Researcher: Which surface of the target, Ribonuclease VapC, does this 65-residue minibinder cover?

The target sequence is: MKALLDVNVLIALLDLNHVHHAKAMKWFQNNLNLGWATCPITENGCIRILSQPKYSNQLSISDAVQRLRTLVASPFYEFVPDGVSLHDSAAVNVSLLSGHRQLTDVYLLALAVNHNMRLATFDGGIPLAPVVGASQSNLVVI

The starting binder is: MSLKEAYLKAYANALESAKGSKEEMKYFDEYQKVFIEPIKEKLSPEEFKEVLKEKDRIEAEAKKQ

Folding the sequences together gives this model.
């Protein structure tokens, strides 16, 4: 099953000095042939975080984009446009959200479900219940 | 895209980044090992010959700058 990479996994792959870089790269290498994906929210979020002055391994926007270009130059890669919404009760049951901090994770899981993908994350606490049709098969914790 | 196209695109991106800094070169050295070399291992002998020719062309074009 193809993996939609969450923002923090994407950051860890693109930053050589990230605390989880080696773990992310090892996982990615072992899962390369299953395929992987990004979406506008993960790409934009990744570039924004990597380019912030407060980021310890700060990159220019141009350098962050160039690293992303290299990552996506693969026959195993898929770009996923934003095709789900938190306002759509067929995708997300917002009554099951426990707070604002879950919103991006729930959105990305819903997007992964919609594309028959698994969300790749470092976070074992992402809730399945708010996302209509999600199961453990839609989540991989690195 | 095909395996050959993906390999060549990743290689051209590596050359462009190598103009930037030592940090970009270190990134591309590791990136080639993890992301690009597995693609190379799946190329047929004929595809690999084509890749080598096109790499030579890409390198020659970069030197004109």
């Amino acid at each position: 099953m193809k993996a939609l990479l969450d923002v923090n996994v994407l950051i860890a792959l693109l930053d050589l000095n990230h605390v989880h870089h080696a773990k992310a790269m090892k996982w990615f290498q072992n899962n390369l042939n299953l395929g992987w994906a990004t979406c506008p929210i993960t790409e934009n979020g990744c570039i924004r975080i990597l380019s912030q002055p407060k980021y310890s391994n700060q990159l220019s926007i141009s350098d962050a984009v160039q690293r992303l270009r290299t990552l996506v130059a693969s026959p195993f890669y898929e770009f996923v446009p934003d095709g789900v919404s938190l306002h759509d009760s067929a995708a997300v049951n917002v009554s099951l959200l426990s707070g604002h901090r879950q919103l991006t994770d729930v959105y990305l899981l819903a997007l992964a479900v919609n594309h028959n993908m698994r969300l790749a994350t470092f976070d074992g606490g992402i809730p399945l219940a708010p996302v209509v049709g999600a199961s453990q098969s839609n989540l991989v914790v690195i | 895209m095909s395996l050959k196209e993906a390999y060549l695109k990743a290689y051209a991106n590596a050359l462009e980044s190598a103009k930037g800094s030592k940090e970009e070169m270190k990134y591309f050295d590791e990136y080639q090992k993890v992301f690009i070399e597995p693609i190379k291992e799946k190329l047929s002998p004929e595809e690999f010959k084509e890749v080598l020719k096109e790499k030579d062309r890409i390198e020659a074009e970069a030197k004109k700058q």

Modeller: The site is a mostly helical surface that mixes hydrophobic and polar side chains, though the starting binder has no reliable placement there. All structures and outcomes here are computed, not measured, so real binding may differ.

Researcher: Would Glu23Asp, in the binder's second helix, hurt how it sticks?

Modeller: No, likely no real effect. The side chain shortens but keeps its charge, and the binder's placement stays uncertain. The starting design remains the parent sequence, on which the next variant is built.

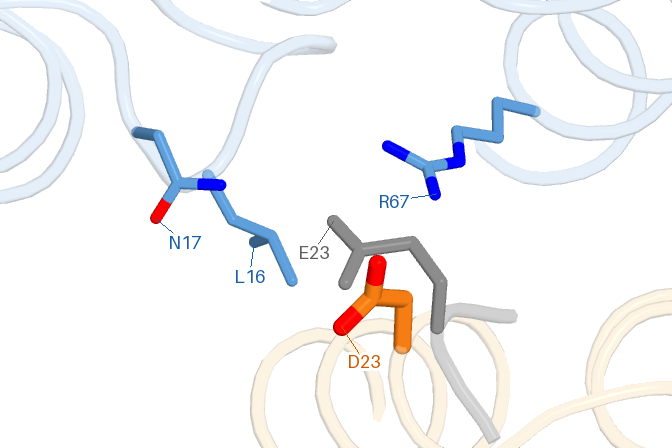
Glu23Asp, with the old side chain gray, the new one orange, and target Leu16, Asn17 and Arg67 blue. The close-ups each come from a single predicted structure, whose polar contacts are dashed; the text goes by what most predictions agree on, which may be fewer bonds.

Researcher: Is the Ala14Gln variant, changed in the first helix, a tighter or looser binder?

Modeller: Tighter, by prediction, and it becomes the parent sequence. The binder now has a defined position, with Gln14 resting against target Thr70 and Ala73 and hydrogen bonding to their backbone. Glutamine's reach and amide group, both missing in alanine, plausibly supply an anchor.

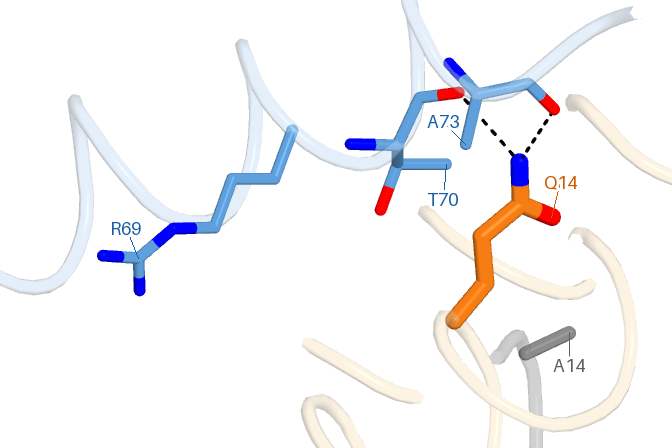
Ala14Gln near target Arg69, Thr70 and Ala73, with the old binder laid onto the new pose.

Researcher: With Gln14Phe, would the binder hold on more firmly?

Modeller: No, less firmly, the prediction says. The ring cannot make glutamine's hydrogen bonds and finds no stable partner. Contacts also shift elsewhere: the first helix picks up target Ser74, while binder Leu3 leaves target Phe76. Gln14 stays.

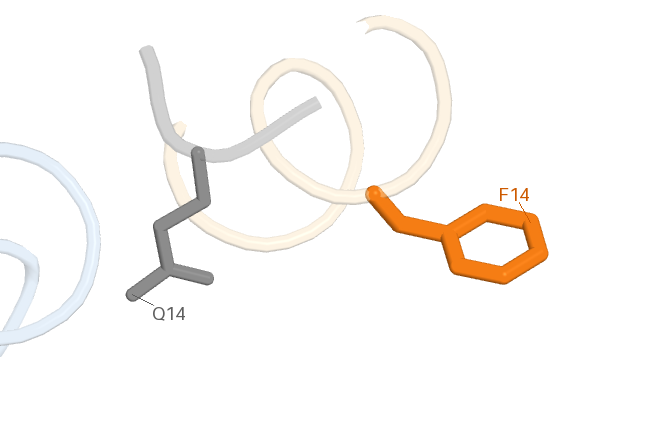
Gln14Phe, with the old binder laid onto the new pose and no target residue close enough to draw.

Researcher: Are Ser17Arg in the first helix and Glu23Leu and Phe28Leu in the second likely to reinforce the interaction?

Modeller: No, they are expected to undermine it severely, and are dropped. The binder can no longer be placed reliably. Its Ser17 and Phe28 only graze target Gln66 and Thr70, but Glu23 forms a salt bridge with target Arg67. Losing that may matter, though no swap can be blamed alone.

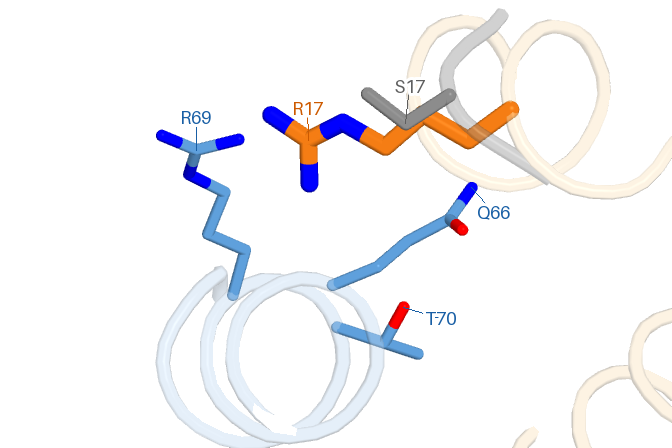
Ser17Arg with target Gln66, Arg69 and Thr70.

Researcher: Would Phe35Thr, in the second helix, hurt binding?

Modeller: No, little change is predicted, and the parent sequence stands. Phenylalanine nestles among target Phe28, Leu32, Trp36 and Leu71, whereas the small threonine reaches only Leu32. The contacts do not explain why that loss is tolerated.

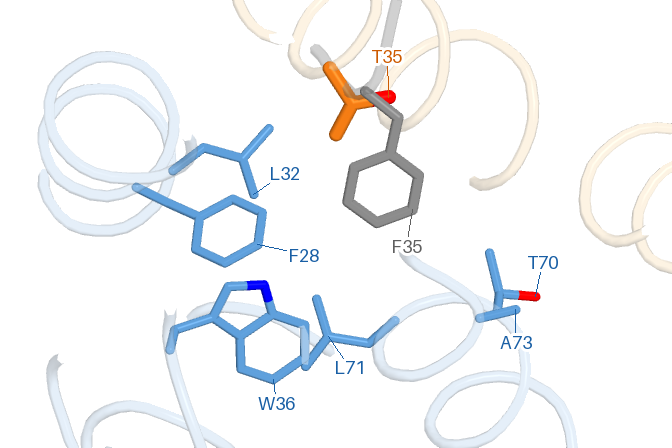
Phe35Thr with target Phe28, Leu32, Trp36 and Leu71.

Researcher: Is the variant with Gln14Tyr and Phe35Tyr tighter or looser?

Modeller: Looser, as modelled, so neither is kept. Tyr14 loses glutamine's hold on target Thr70 and Ala73, and Tyr35 keeps target Phe28 and Leu71 but leaves Leu32 and Trp36. The salt bridge to target Arg67 also goes. Trouble with a ring at 14 would fit Gln14Phe, but either swap could contribute.

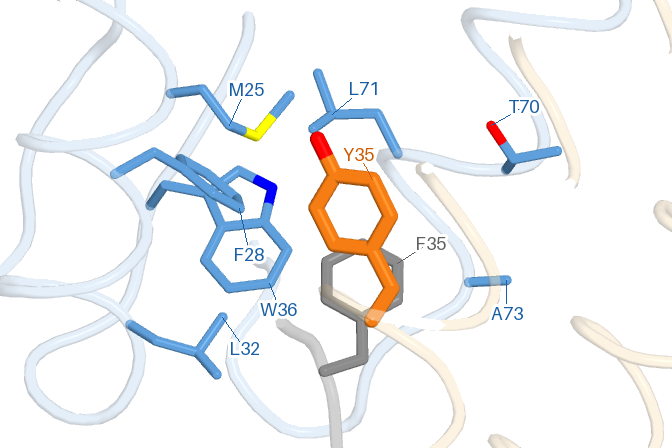
Phe35Tyr with target Phe28, Leu32, Trp36 and Leu71.

Researcher: Would Lys26Ile, Tyr31Phe and Lys42Ile, all in the second helix, give a firmer hold?

Modeller: No, the computed hold is about the same, and they are set aside. Ile26 only brushes target Leu16, which lysine lies against. Phe31 keeps tyrosine's packing but, lacking the hydroxyl, loses a hydrogen bond to the backbone of target Leu13. Ile42 meets target Phe76, as lysine does.

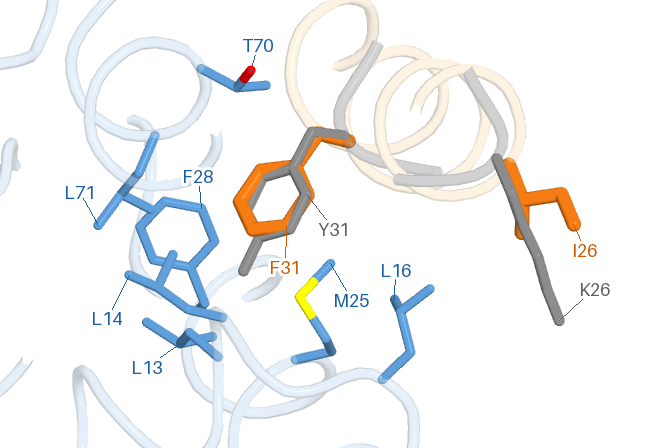
Tyr31Phe and Lys26Ile with target Leu13, Leu16, Met25, Phe28, Thr70 and Leu71.

Researcher: Is Val34Leu, on the same helix, likely to reinforce the interaction?

Modeller: No, it is expected to leave it as is, so valine stays. The longer leucine keeps target Gln29 and trades Phe28 and Leu32 for Met25, apparently an even exchange of hydrophobic contacts.

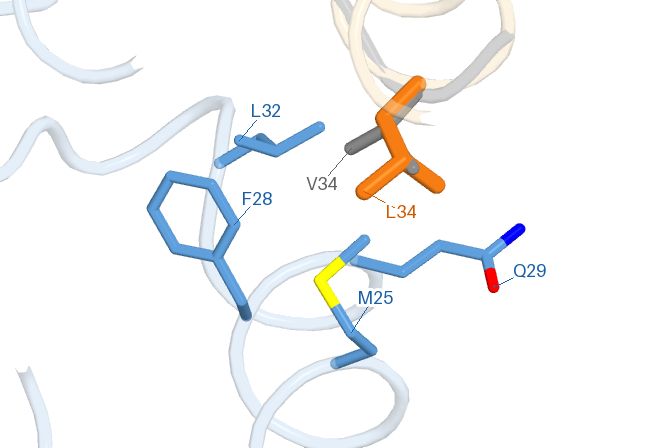
Val34Leu with target Met25, Phe28, Gln29 and Leu32.

Researcher: Would Glu41Lys, late in the second helix, hurt how the binder sticks?

Modeller: No, it is actually predicted to help, and it joins the parent sequence. Glutamate's hydrogen bond to target Asn33 disappears and lysine has no lasting partner, so local contacts do not explain the gain. Farther away, binder Tyr27 rearranges, hydrogen bonding to the target's Leu16 backbone and Arg67 side chain.

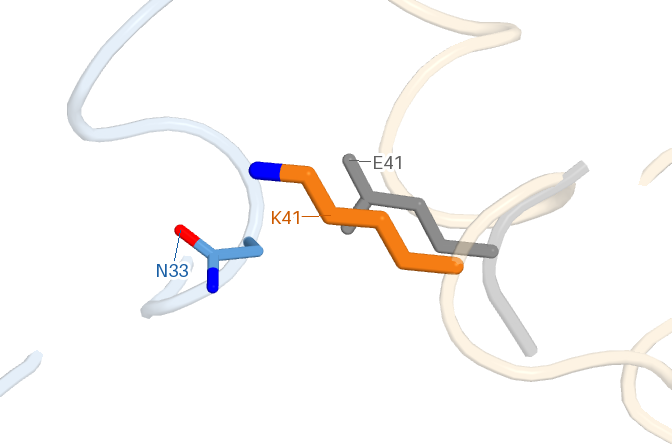
Glu41Lys with target Asn33.

Researcher: Do Tyr27Phe and Val34His together make a tighter or looser binder?

Modeller: Far looser, by prediction, and both are discarded. Phe27 still lies against target Leu14, Leu16 and Arg67, but has no hydroxyl for those hydrogen bonds. The more polar His34 bonds to target Gln29 while leaving Phe28 and Leu32. Either loss could be costly.

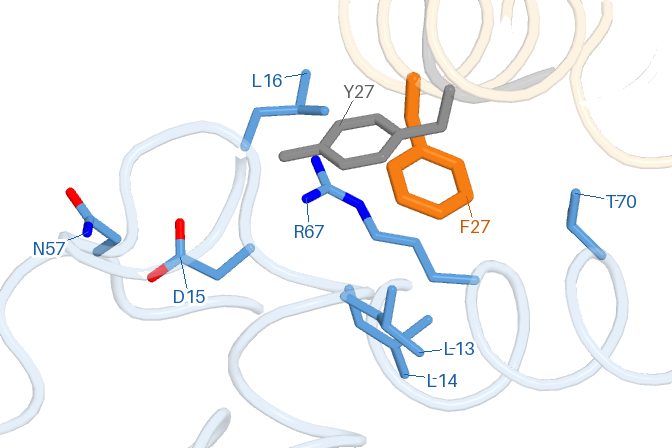
Tyr27Phe with target Leu14, Asp15, Leu16, Arg67 and Thr70.

Researcher: With Tyr31Ile and Pro38Ala in the second helix, would it hold more firmly?

Modeller: Yes, a firmer hold is predicted, and both carry forward. Each touches less: Ile31 keeps target Met25 and Thr70 but loses Leu71 and the Leu13 bond, while Ala38 keeps only target Leu32. Binder Gln14, however, gains hydrogen bonds to target Gln66 and Thr70. Replacing proline may regularize the helix, though that swap is not tested alone.

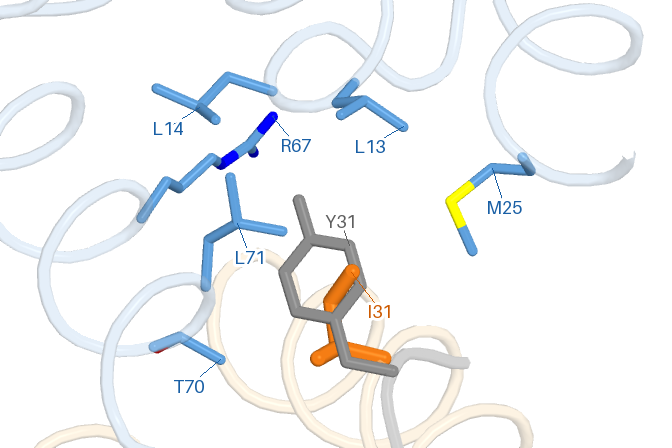
Tyr31Ile with target Leu13, Met25, Thr70 and Leu71.

Researcher: Is Glu24Gln, early in that helix, likely to reinforce the interaction?

Modeller: Yes, reinforcement is expected, and it enters the parent sequence. Glutamate pairs with target Arg67 but sits near the like-charged Asp63. Neutral glutamine hydrogen bonds to the target's Asp63 backbone, Gln66 and Arg67, probably relieving repulsion while still suiting this polar patch.

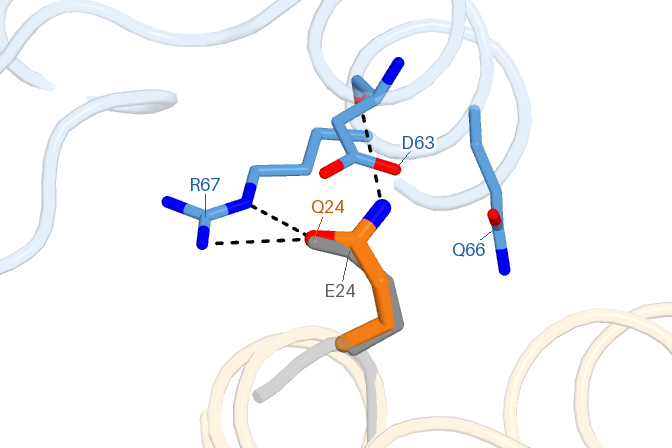
Glu24Gln with target Asp63, Gln66 and Arg67.

Researcher: Would Gln14Tyr on its own hurt binding now?

Modeller: Yes, it is predicted to hurt badly, and is not kept. Glutamine fits against target Arg69, Thr70 and Ala73, bonding to both the backbone and side chain of Thr70. With tyrosine, the binder has no dependable placement, suggesting that a bulky ring cannot replace this anchor.

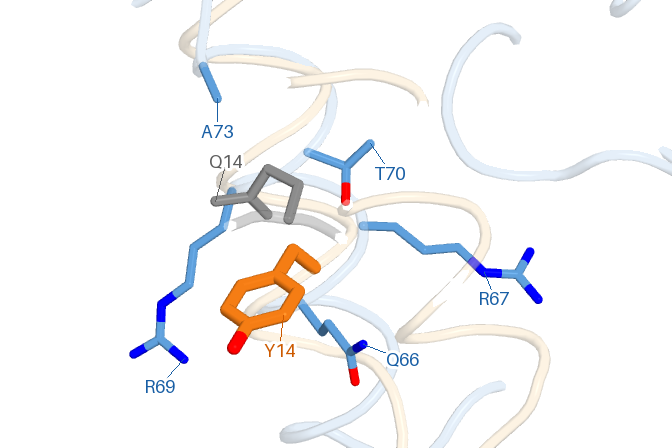
Gln14Tyr laid onto the earlier design's pose, with target Arg69, Thr70 and Ala73.

Researcher: And is the Gln14Lys variant tighter or looser than the parent sequence?

Modeller: Looser, as computed, so glutamine remains. Flexible lysine touches the same target residues but makes no hydrogen bonds to Thr70. That points to the amide's bonding, beyond simply filling the space, as what this position needs.

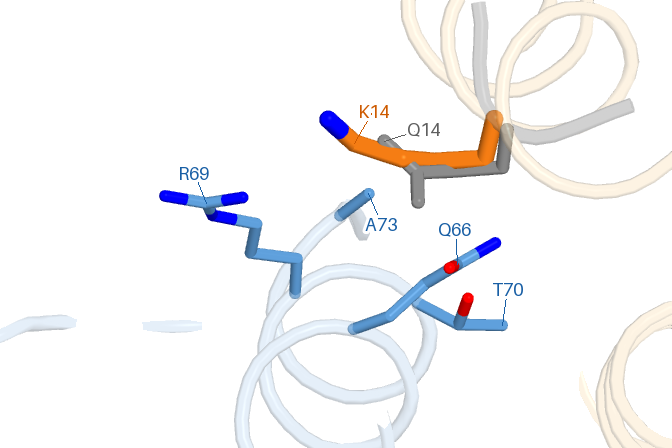
Gln14Lys with target Gln66, Arg69, Thr70 and Ala73.

Researcher: Would Tyr7Phe and Ala10Gly in the first helix, plus Gln32Phe in the second, give a firmer hold?

Modeller: Yes, firmer in the prediction, and all are adopted. Phe32 settles against target Thr70, whereas glutamine has no stable contact. Phe7 grazes target Pro75, and Gly10 touches target Ala73 less than alanine does. Binder Ala6 and Ile31 also gain target Pro75 and Leu71, respectively. Added packing may explain it, but the credit belongs to the set.

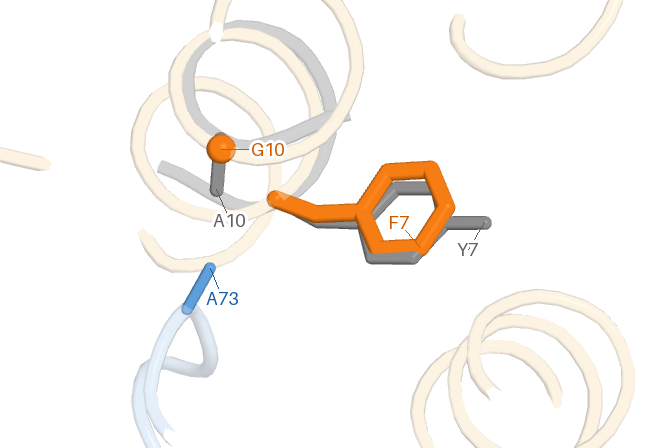
Ala10Gly and Tyr7Phe with target Ala73.

Researcher: Is Ala18Thr, in the first helix, likely to reinforce the interaction?

Modeller: No, it is expected to change little, so alanine stays. Both residues skim target Gln66, and the larger threonine also brushes Thr70. Binder Gln14 loses its bond to that Thr70 side chain, without evident cost.

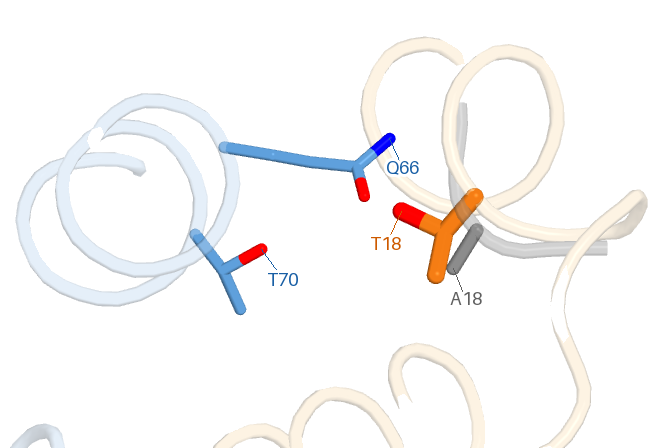
Ala18Thr with target Gln66 and Thr70.

Researcher: Would Ala18Thr combined with Glu23Asp and Lys42Glu hurt?

Modeller: No, no real effect is predicted, and the parent sequence is unchanged. Thr18 now leans on target Gln66, Asp23 grazes target Arg67 as glutamate does, and Glu42 hydrogen bonds to target Asn33 while keeping Phe76. Binder Ser17 and Gln24 lose bonds to target Gln66, so gains and losses may cancel.

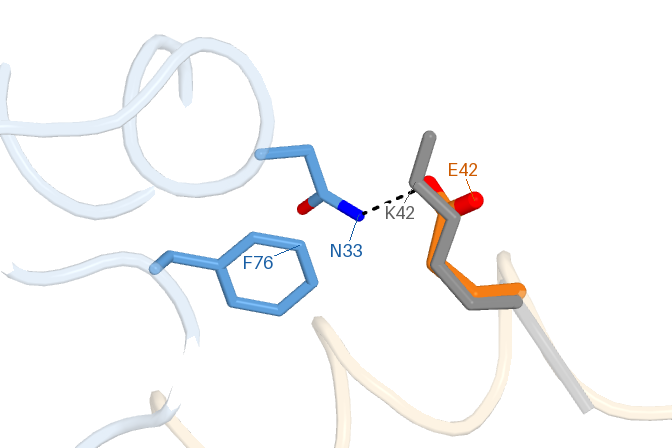
Lys42Glu with target Asn33 and Phe76.

Researcher: Which design comes out best overall?

Modeller: The one carrying Tyr7Phe, Ala10Gly, Ala14Gln, Glu24Gln, Tyr31Ile, Gln32Phe, Pro38Ala and Glu41Lys. It is predicted to bind far better than the start, with a confidently modelled interface.

Its sequence is: MSLKEAFLKGYANQLESAKGSKEQMKYFDEIFKVFIEAIKKKLSPEEFKEVLKEKDRIEAEAKKQ

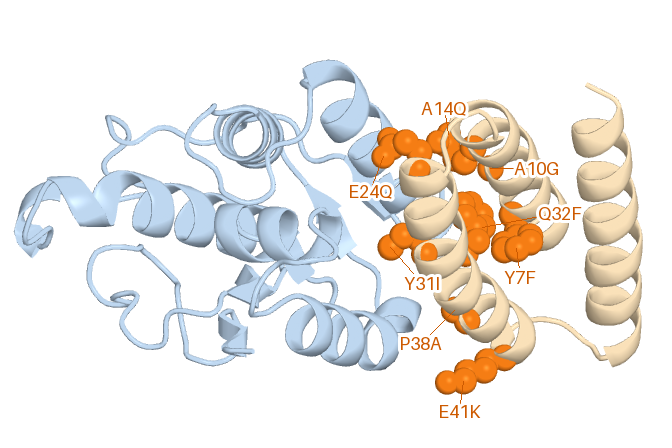
The final complex, with the target pale blue, the binder pale orange and side chains that differ from the start as orange spheres.

Researcher: So what does this target want from a binder?

Modeller: The predictions favor neutral amides at two binder positions: Gln14, hydrogen bonding to target Thr70, and Gln24, bridging target Asp63, Gln66 and Arg67. Beside them, they favor a largely hydrophobic face on the second helix. Binder Tyr27 covers target Leu13, Leu14 and Leu16, while binder Ile31, Phe32, Val34, Phe35 and Ala38 span target Met25, Phe28, Leu32, Trp36, Thr70 and Leu71. That face has some latitude, tolerating leucine at 34 or threonine at 35. Lysine is preferred to glutamate at 41, for unclear reasons.

The predictions disfavor aromatic rings or lysine at 14, and glutamate at 24, next to target Asp63. They also argue strongly against Tyr27Phe with Val34His, and Ser17Arg with Glu23Leu and Phe28Leu, although those warnings apply only to the combinations.